The target is allophanate hydrolase subunit 1 from Psychromonas.

Target sequence: MIKAVNENSFLITLSDRIDLSLTSRIAHLVKQIDATFPKGSLLDVTPSYTTALVQINLLTITPLVAETLLLTLCDEMNQSADTLSEVTGKLIELPVYYDQSVGWDLQKVASDKCLSIEQVIALHSDKPYQVCAVGFAPGFAFLAALDAKICQPRHTSPRAFVPAGSVAIADTQTAVYPSDSPGGWHIIGNCPLTLFDTTQVPISPFQIGDRVKFNPITRQQFIALGGKVTDE

Starting minibinder sequence: PSRAEELRQIDRDYMKRSEEIYQSFTDRSNELLEEGEPEDPEVKKKAHQVMINYQREQQDAYDDFMEKIREVLAR

Folding the sequences together gives this model.
């Protein structure tokens, strides 16, 4: 369903309920919009779970033309969903130091799940995740789905301070904290790369439909890349 | 080849290039650790440059990927 929400904005809704199975379809639709709209006619395309908000540049495209393009793309998505759903976003490979010194909950997650620390690391790092939503804070992306063996609820009492780069898990999701912030997710490691940079476009590397793979690194690599060991 | 297979091939080529860029980043990082200690300011300076180059190379790879995707979808 496509709905004009003001003179320069359209809301595309695939479902009126949160449905993570539609994430790849939203990501694909966003790529189709970017590929099809005339250069300079898009101000922003903001995907979220089962919706996409499209803002157009009225100087370059009329609302009628934009709506017609969006209707066409939605129809094409419905007719060709299987084929186009296989073309996904970028592959983002992130170095992660998995150690109790930066992954303050790593040992507790392992103990609670009756796993070794090595098994938790393997289960977390052995597969790519998909960006299913962006938000909470600039550069924060929700990644899914964790192996069921390491799924657990977030802390009941969140920490007042979680360092930038902290790699975390909660429920079926994982994420990397882009900046220092409070947080209630279980911290299992740290990525030393700068993931949020207001001097760049895009400010964050993560877009809906991107694939994220975590690759374990050594303490020496972590420190060399600017990583900091911080006591809780 | 079909439109779908063309898109899949573009995706496979991109994933291979992205993985090669990551492996090169890892190799360069390890070479720096053969030159000195991770706490050495010169090692950290060079590693920071390796990280910046890695991010730039990944952005370039993705930009090329999207250009090819846009070309196929525009036909």
């Amino acid at each position: 369903m496509i709905k004009a929400v003001n003179e320069n904005s359209f809301l595309i809704t695939l479902s009126d309920r949160i449905d993570l199975s539609l994430t790849s379809r939203i990501a694909h639709l966003v790529k189709q919009i970017d590929a099809t709209f005339p250069k300079g006619s898009l101000l922003d395309v903001t995907p979220s779970y089962t919706t996409a908000l499209v803002q157009i540049n009225l100087l370059t495209i009329t609302p009628l033309v934009a709506e017609t393009l969006l209707l066409t793309l939605c129809d094409e998505m419905n007719q060709s969903a299987d084929t186009l759903s296989e073309v996904t976003g970028k592959l983002i490979e992130l170095p992660v130091y998995y150690d109790q010194s930066v992954g303050w909950d790593l040992q507790k997650v392992a103990s609670d799940k009756c796993l070794s620390i090595e098994q938790v690391i393997a289960l977390h790092s052995d597969k790519p995740y998909q960006v299913c939503a962006v938000g909470f804070a600039p550069g924060f992306a929700f990644l899914a789905a964790l192996d069921a063996k390491i799924c657990q609820p977030r802390h009941t009492s969140p920490r007042a301070f979680v360092p930038a780069g902290s790699v975390a898990i909660a429920d079926t999701q994982t994420a990397v904290y882009p900046s220092d912030s409070p947080g209630g997710w279980h911290i299992i490691g740290n990525c030393p790369l700068t993931l949020f940079d207001t001097t760049q476009v895009p400010i964050s590397p993560f877009q809906i439909g991107d694939r994220v793979k975590f690759n374990p690194i050594t303490r020496q690599q972590f420190i060399a890349l600017g990583g900091k060991v911080t006591d809780e | 080849p079909s439109r779908a297979e063309e898109l899949r091939q573009i995706d496979r080529d991109y994933m291979k290039r992205s993985e090669e860029i990551y492996q090169s980043f890892t190799d360069r990082s390890n070479e720096l650790l053969e030159e000195g200690e991770p706490e050495d300011p010169e090692v950290k300076k060079k590693a920071h440059q390796v990280m910046i180059n890695y991010q730039r190379e990944q952005q370039d790879a993705y930009d090329d990927f999207m250009e090819k995707i846009r070309e196929v979808l525009a036909r």

Nothing here was measured in a lab: structures and binding outcomes alike are computational predictions.

## Mutant 1: Tyr62Lys

In the Tyr62Lys mutant, the binder's predicted hold on the target is weaker. Tyr62, in the binder's second helix, rests against the target's Lys90, and with lysine there the complex cannot be modelled reliably. Repulsion between the neighbouring positive charges is a plausible cause. The starting design remains the parent sequence, the best so far and the base for the next swap.

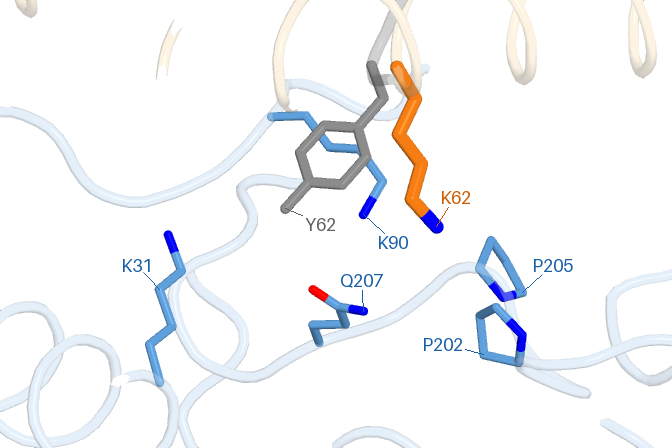
Tyr62Lys, with the old side chain in gray, the new one in orange, and target residues including Lys31 and Lys90 in blue. The close-ups each come from a single predicted structure, whose polar contacts are dashed; a bond that most other predictions lack is treated as absent in the text.

## Mutant 2: Glu19Asp

Glu19Asp is predicted to outperform the parent sequence by a wide margin. Glu19, in the binder's first helix, sits near another negative charge, the target's Glu93. Aspartate is still close to that charge, but a backbone hydrogen bond to Glu93 now appears, while binder Ala4 loses touch with target Thr83. The shorter side chain may let the helix settle better against this strand. Asp19 is carried forward.

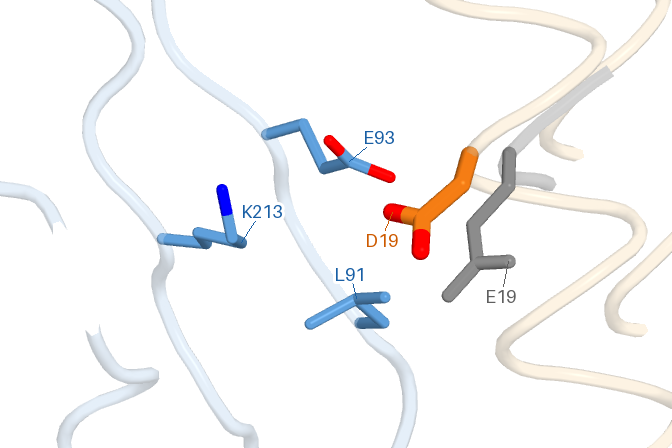
Glu19Asp beside the target's Leu91, Glu93 and Lys213.

## Mutant 3: Pro38Phe

Here's the takeaway for Pro38Phe: predicted binding deteriorates sharply. Pro38 lies in the loop between the binder's helices and nestles against Gln220, Ile223 and Ala224 on a target helix. The mutant has no trustworthy bound structure. Proline's compact, rigid ring probably both shapes the loop and fits a surface where phenylalanine is too bulky.

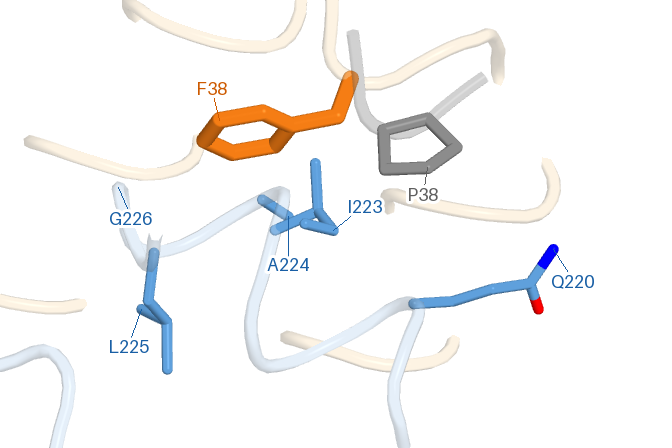
Pro38Phe laid onto the parent's pose, near target Gln220, Ile223 and Ala224.

## Mutant 4: Tyr62Ile

Should Tyr62Ile be adopted, the target is expected to be held much more weakly. The binder gives up the tyrosine lying against target Lys90, and no dependable docking emerges. Isoleucine branches close to the backbone and may fit this spot poorly, though there are no new contacts to confirm that.

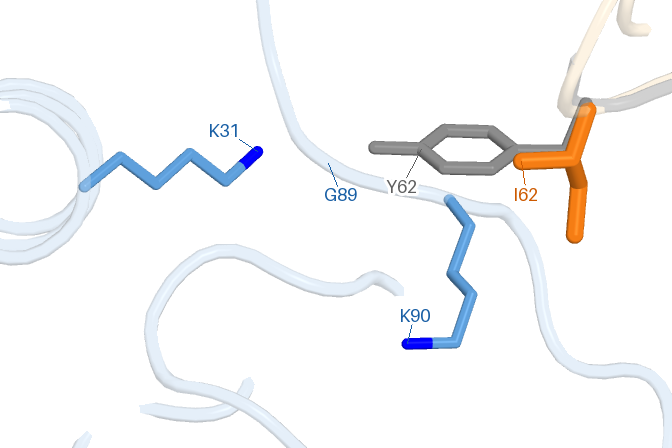
Tyr62Ile superimposed on the parent's pose, with target Lys31, Gly89 and Lys90.

## Mutant 5: Arg8Pro, Tyr14Trp, Glu39Arg

With Arg8Pro, Tyr14Trp and Glu39Arg in place, modelled engagement of the target is far worse than with the parent sequence. In the parent, Arg8 forms a salt bridge with target Glu86, Tyr14 leans on target Lys90 and Leu91 and hydrogen-bonds to the latter's backbone, and the loop's Glu39 touches target Ile223.

The mutant's placement is uncertain. Proline could disrupt the first helix, tryptophan lacks tyrosine's hydroxyl, and arginine reverses a charge, but their effects cannot be separated.

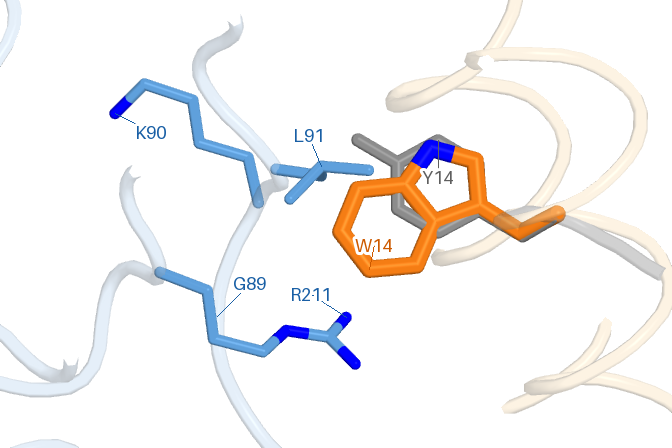
Tyr14Trp laid onto the parent's pose, beside target Lys90, Leu91 and Arg211.

## Mutant 6: Tyr22Gln, Leu33Gln, Ala47Val

In the mutant combining Tyr22Gln, Leu33Gln and Ala47Val, the computed hold on the target is far weaker. The parent's Tyr22 meets target Glu93 and Asn215, its Leu33 meets Gln220 and Gln221, and its Ala47 meets Ala224. No convincing complex forms after the swaps. Flexible, polar glutamines may pack less well, and valine may crowd its neighbour, but no single swap can be blamed.

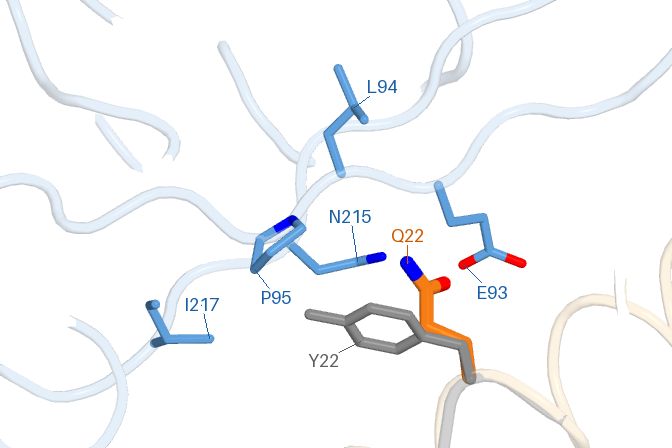
Tyr22Gln overlaid on the parent's pose, with target Glu93, Pro95 and Asn215.

## Mutant 7: Leu33Glu

Leu33Glu falls far short of the parent sequence in predicted binding. Leu33, late in the binder's first helix, lies across target Gln220 and Gln221, whereas the glutamate version cannot be placed with confidence. Even polar residues offer carbon surfaces for leucine to cover, and a charged group probably pays too much to shed water there.

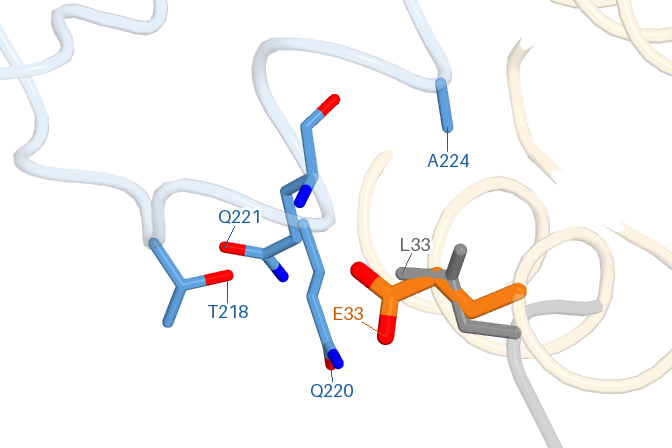
Leu33Glu next to the target's Gln220, Gln221 and Ala224.

## Mutant 8: Tyr22Phe

The takeaway for Tyr22Phe is that computed binding improves greatly. Without its hydroxyl, this first-helix ring keeps its contacts with target Glu93 and Asn215 and also reaches Pro95. Elsewhere, binder Asp19 gains a salt bridge to target Lys213, and binder Lys44 settles against target Ile223 and Ala224.

A wholly nonpolar ring seems to suit the surface around Pro95, perhaps letting the rest of the binder seat more closely. Phe22 joins the parent sequence.

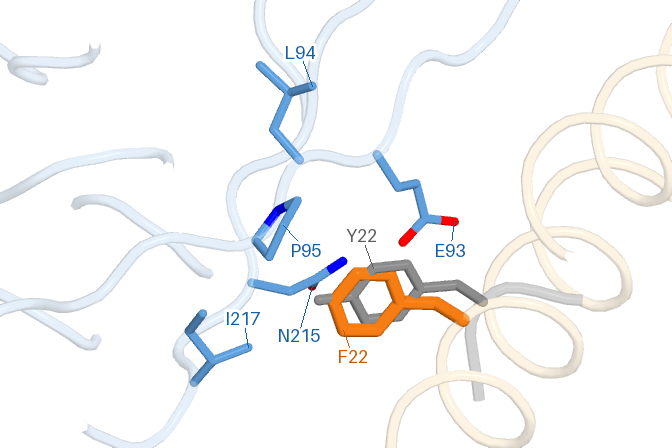
Tyr22Phe among the target's Glu93, Pro95, Asn215 and Ile217.

## Mutant 9: Ala47Phe

Adopting Ala47Phe is predicted to loosen the binder's grip. Ala47, in the second helix, faces target Ala224. Phenylalanine keeps that contact and extends to Leu225, but binder Lys44 comes away from target Ile223. The large ring may prop the helices apart, so an added contact need not mean a better fit.

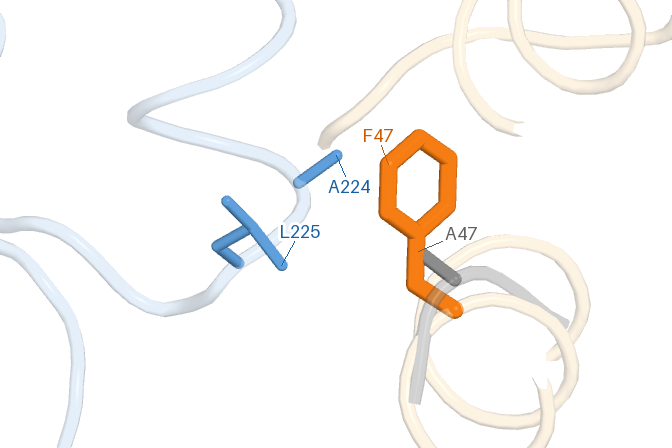
Ala47Phe facing the target's Ala224 and Leu225.

## Mutant 10: Asn30Tyr

With Asn30Tyr in place, the binder is predicted to engage the target far worse than the parent sequence does. Asn30, in the first helix, hydrogen-bonds to target Gln221, which tyrosine only grazes.

Binder Thr26 picks up a backbone hydrogen bond to Gln221, but the binder's Leu33, Pro38 and Glu39 lose their respective contacts with target Gln221, Gln220 and Ile223. The extra bulk appears to unsettle the whole patch.

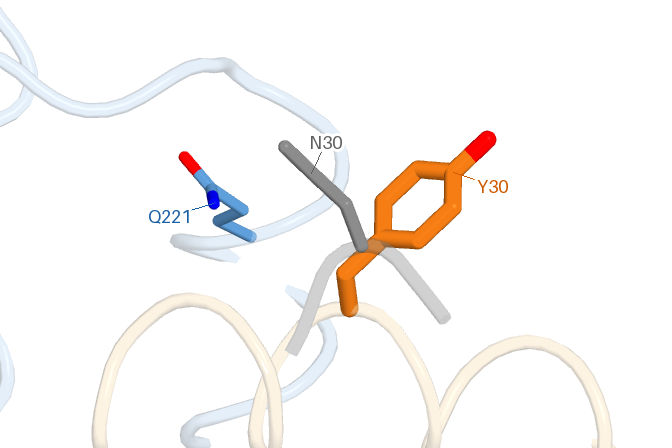
Asn30Tyr beside the target's Gln221.

## Mutant 11: Tyr14Phe

In the Tyr14Phe mutant, the modelled hold on the target is much weaker. Binder Tyr14 touches target Leu91 and hydrogen-bonds to its backbone. Phenylalanine lacks only the hydroxyl, yet no reliable binding arrangement remains, suggesting that this bond is an anchor. The same chemical change that helps at position 22 is costly here.

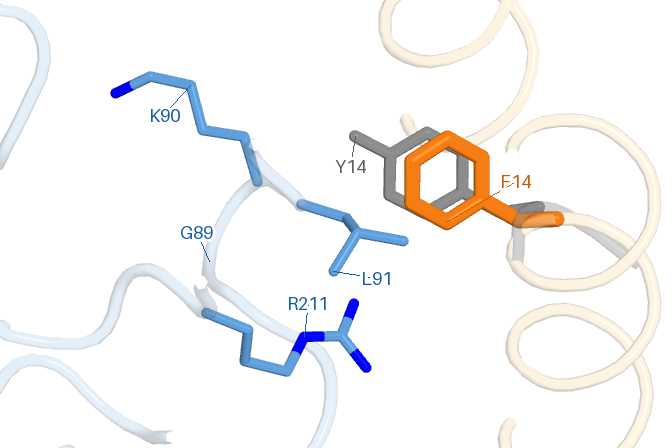
Tyr14Phe near the target's Gly89, Lys90, Leu91 and Arg211.

## Mutant 12: Ala4Lys, Arg8Lys, Thr26Arg

Together, Ala4Lys, Arg8Lys and Thr26Arg roughly match the parent sequence in predicted binding. All sit in the first helix. Ala4's contact with target Glu86 gives way to Lys4 brushing Thr83, and Lys8 fails to keep Arg8's salt bridge to Glu86.

Meanwhile, where Thr26 only skimmed target Gln221, Arg26 makes a backbone hydrogen bond to it and also bonds to the backbone of target Pro216. Gains and losses may cancel, and the swaps are not kept.

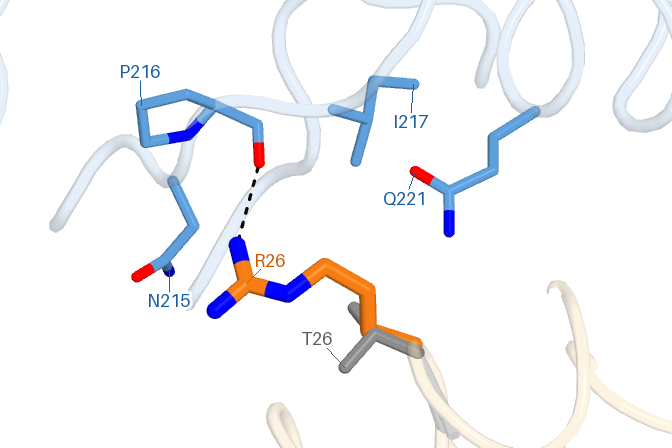
Thr26Arg alongside the target's Pro216, Ile217 and Gln221.

## Mutant 13: Arg28Lys

For Arg28Lys, the takeaway is that predicted binding holds about steady. Neither side chain makes lasting contact with the target from this first-helix position, and the positive charge is preserved, which probably explains the lack of effect. The parent sequence keeps Arg28.

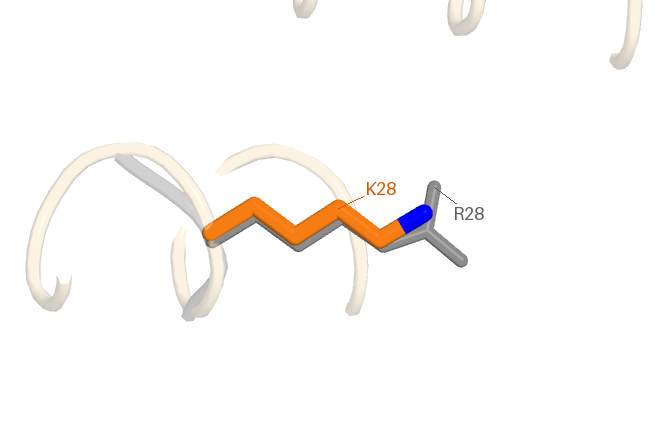
Arg28Lys, with no target residue near enough to draw.

## Mutant 14: Ser29Leu, Phe65Lys, Leu73Glu

Should Ser29Leu, Phe65Lys and Leu73Glu be adopted, the target is expected to be held more tightly. In the first helix, Leu29 trades serine's hydrogen bond to target Gln221 for packing against Gln221 and Leu225. In the second, Phe65 hardly reached target Thr88 and Gly89, whereas Lys65 hydrogen-bonds to the backbones of Val87 and Gly89, despite the like charge of target Arg211 nearby. Glu73 rests on target Leu84, where leucine only brushed Thr83 and Val87.

Binder Ala4 and Leu7 also gain contact with target Thr83, and binder Gln59 hydrogen-bonds to target Lys90. Firming up marginal contacts may explain the gain, though the credit belongs to the set. All three swaps are carried forward.

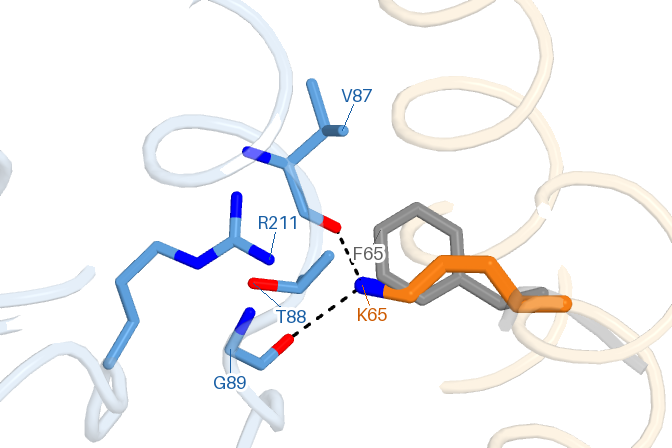
Phe65Lys beside the target's Val87, Thr88, Gly89 and Arg211.

## Mutant 15: Ser18Gln, Asp19Glu, Phe22Leu

With Ser18Gln, Asp19Glu and Phe22Leu in place, computed engagement is worse than with the parent sequence. Binder position 18 exchanges its hydrogen bond to target Glu93 for contact with Leu91 and a bond to that residue's backbone. Glu19 scarcely meets Glu93, lacking both aspartate's backbone hydrogen bond and its salt bridge to target Lys213.

Leu22 still touches target Glu93 and Asn215 but loses Pro95, as does binder Phe25, and binder Gln59 lets go of target Lys90. This fits the earlier preferences for Asp19 and Phe22, although no swap is isolated here.

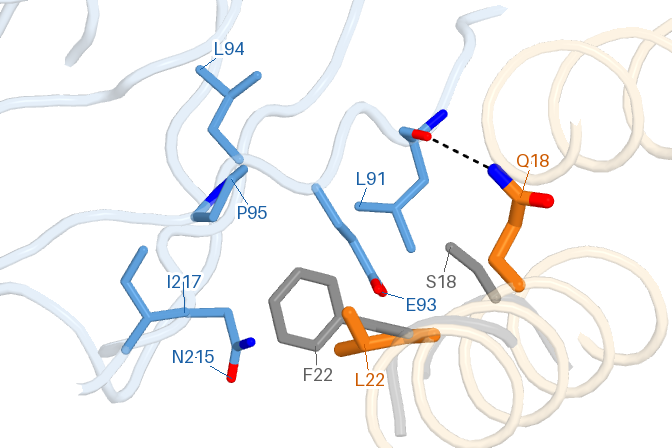
Phe22Leu and Ser18Gln with the target's Leu91, Glu93, Pro95 and Asn215.

## Mutant 16: Tyr62Glu

In the Tyr62Glu mutant, the predicted hold on the target is essentially unchanged. In the current parent, Tyr62 lies against target Lys90 and hydrogen-bonds to the backbone of Thr88. Glutamate keeps only the Lys90 contact, and binder Gln59 loses its bond to that lysine.

An opposite charge near Lys90 may compensate, although no salt bridge appears. A ring therefore seems dispensable here, bearing in mind that lysine and isoleucine were tried in earlier parents. Tyr62 stays.

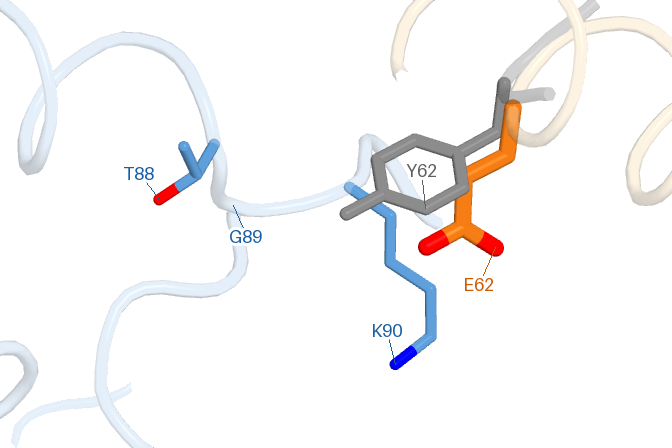
Tyr62Glu near the target's Thr88, Gly89 and Lys90.

## What this target wants

The best design overall is mutant 14, which carries Glu19Asp, Tyr22Phe, Ser29Leu, Phe65Lys and Leu73Glu. It ranks far above the start in predicted binding, with a confidently modelled interface.

Final sequence: PSRAEELRQIDRDYMKRSDEIFQSFTDRLNELLEEGEPEDPEVKKKAHQVMINYQREQQDAYDDKMEKIREVEAR

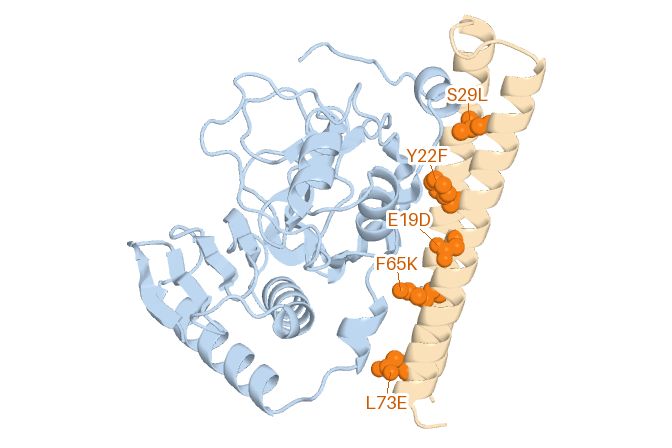
The final complex, with the target in pale blue, the binder in pale orange, and side chains that differ from the start as orange spheres.

Along the target's strands, the predictions favor a tyrosine at binder position 14 to bond with the Leu91 backbone, a short acid at 19 within reach of Lys213, and a nonpolar ring at 22 against Pro95.

Against the target helix spanning Gln220 to Leu225, they favor a snug fit: the binder's Asn30 for hydrogen bonding, nonpolar Leu33, compact Pro38 and small Ala47. Leu29 on this patch, together with Lys65 and Glu73 near target Leu84 to Gly89, is favored as a group. Binder position 62, facing target Lys90, accepts tyrosine or glutamate.

The predictions argue against bulky rings at binder positions 30, 38 and 47, a negative charge at 33, lysine or isoleucine at 62, and removing the hydroxyl from Tyr14.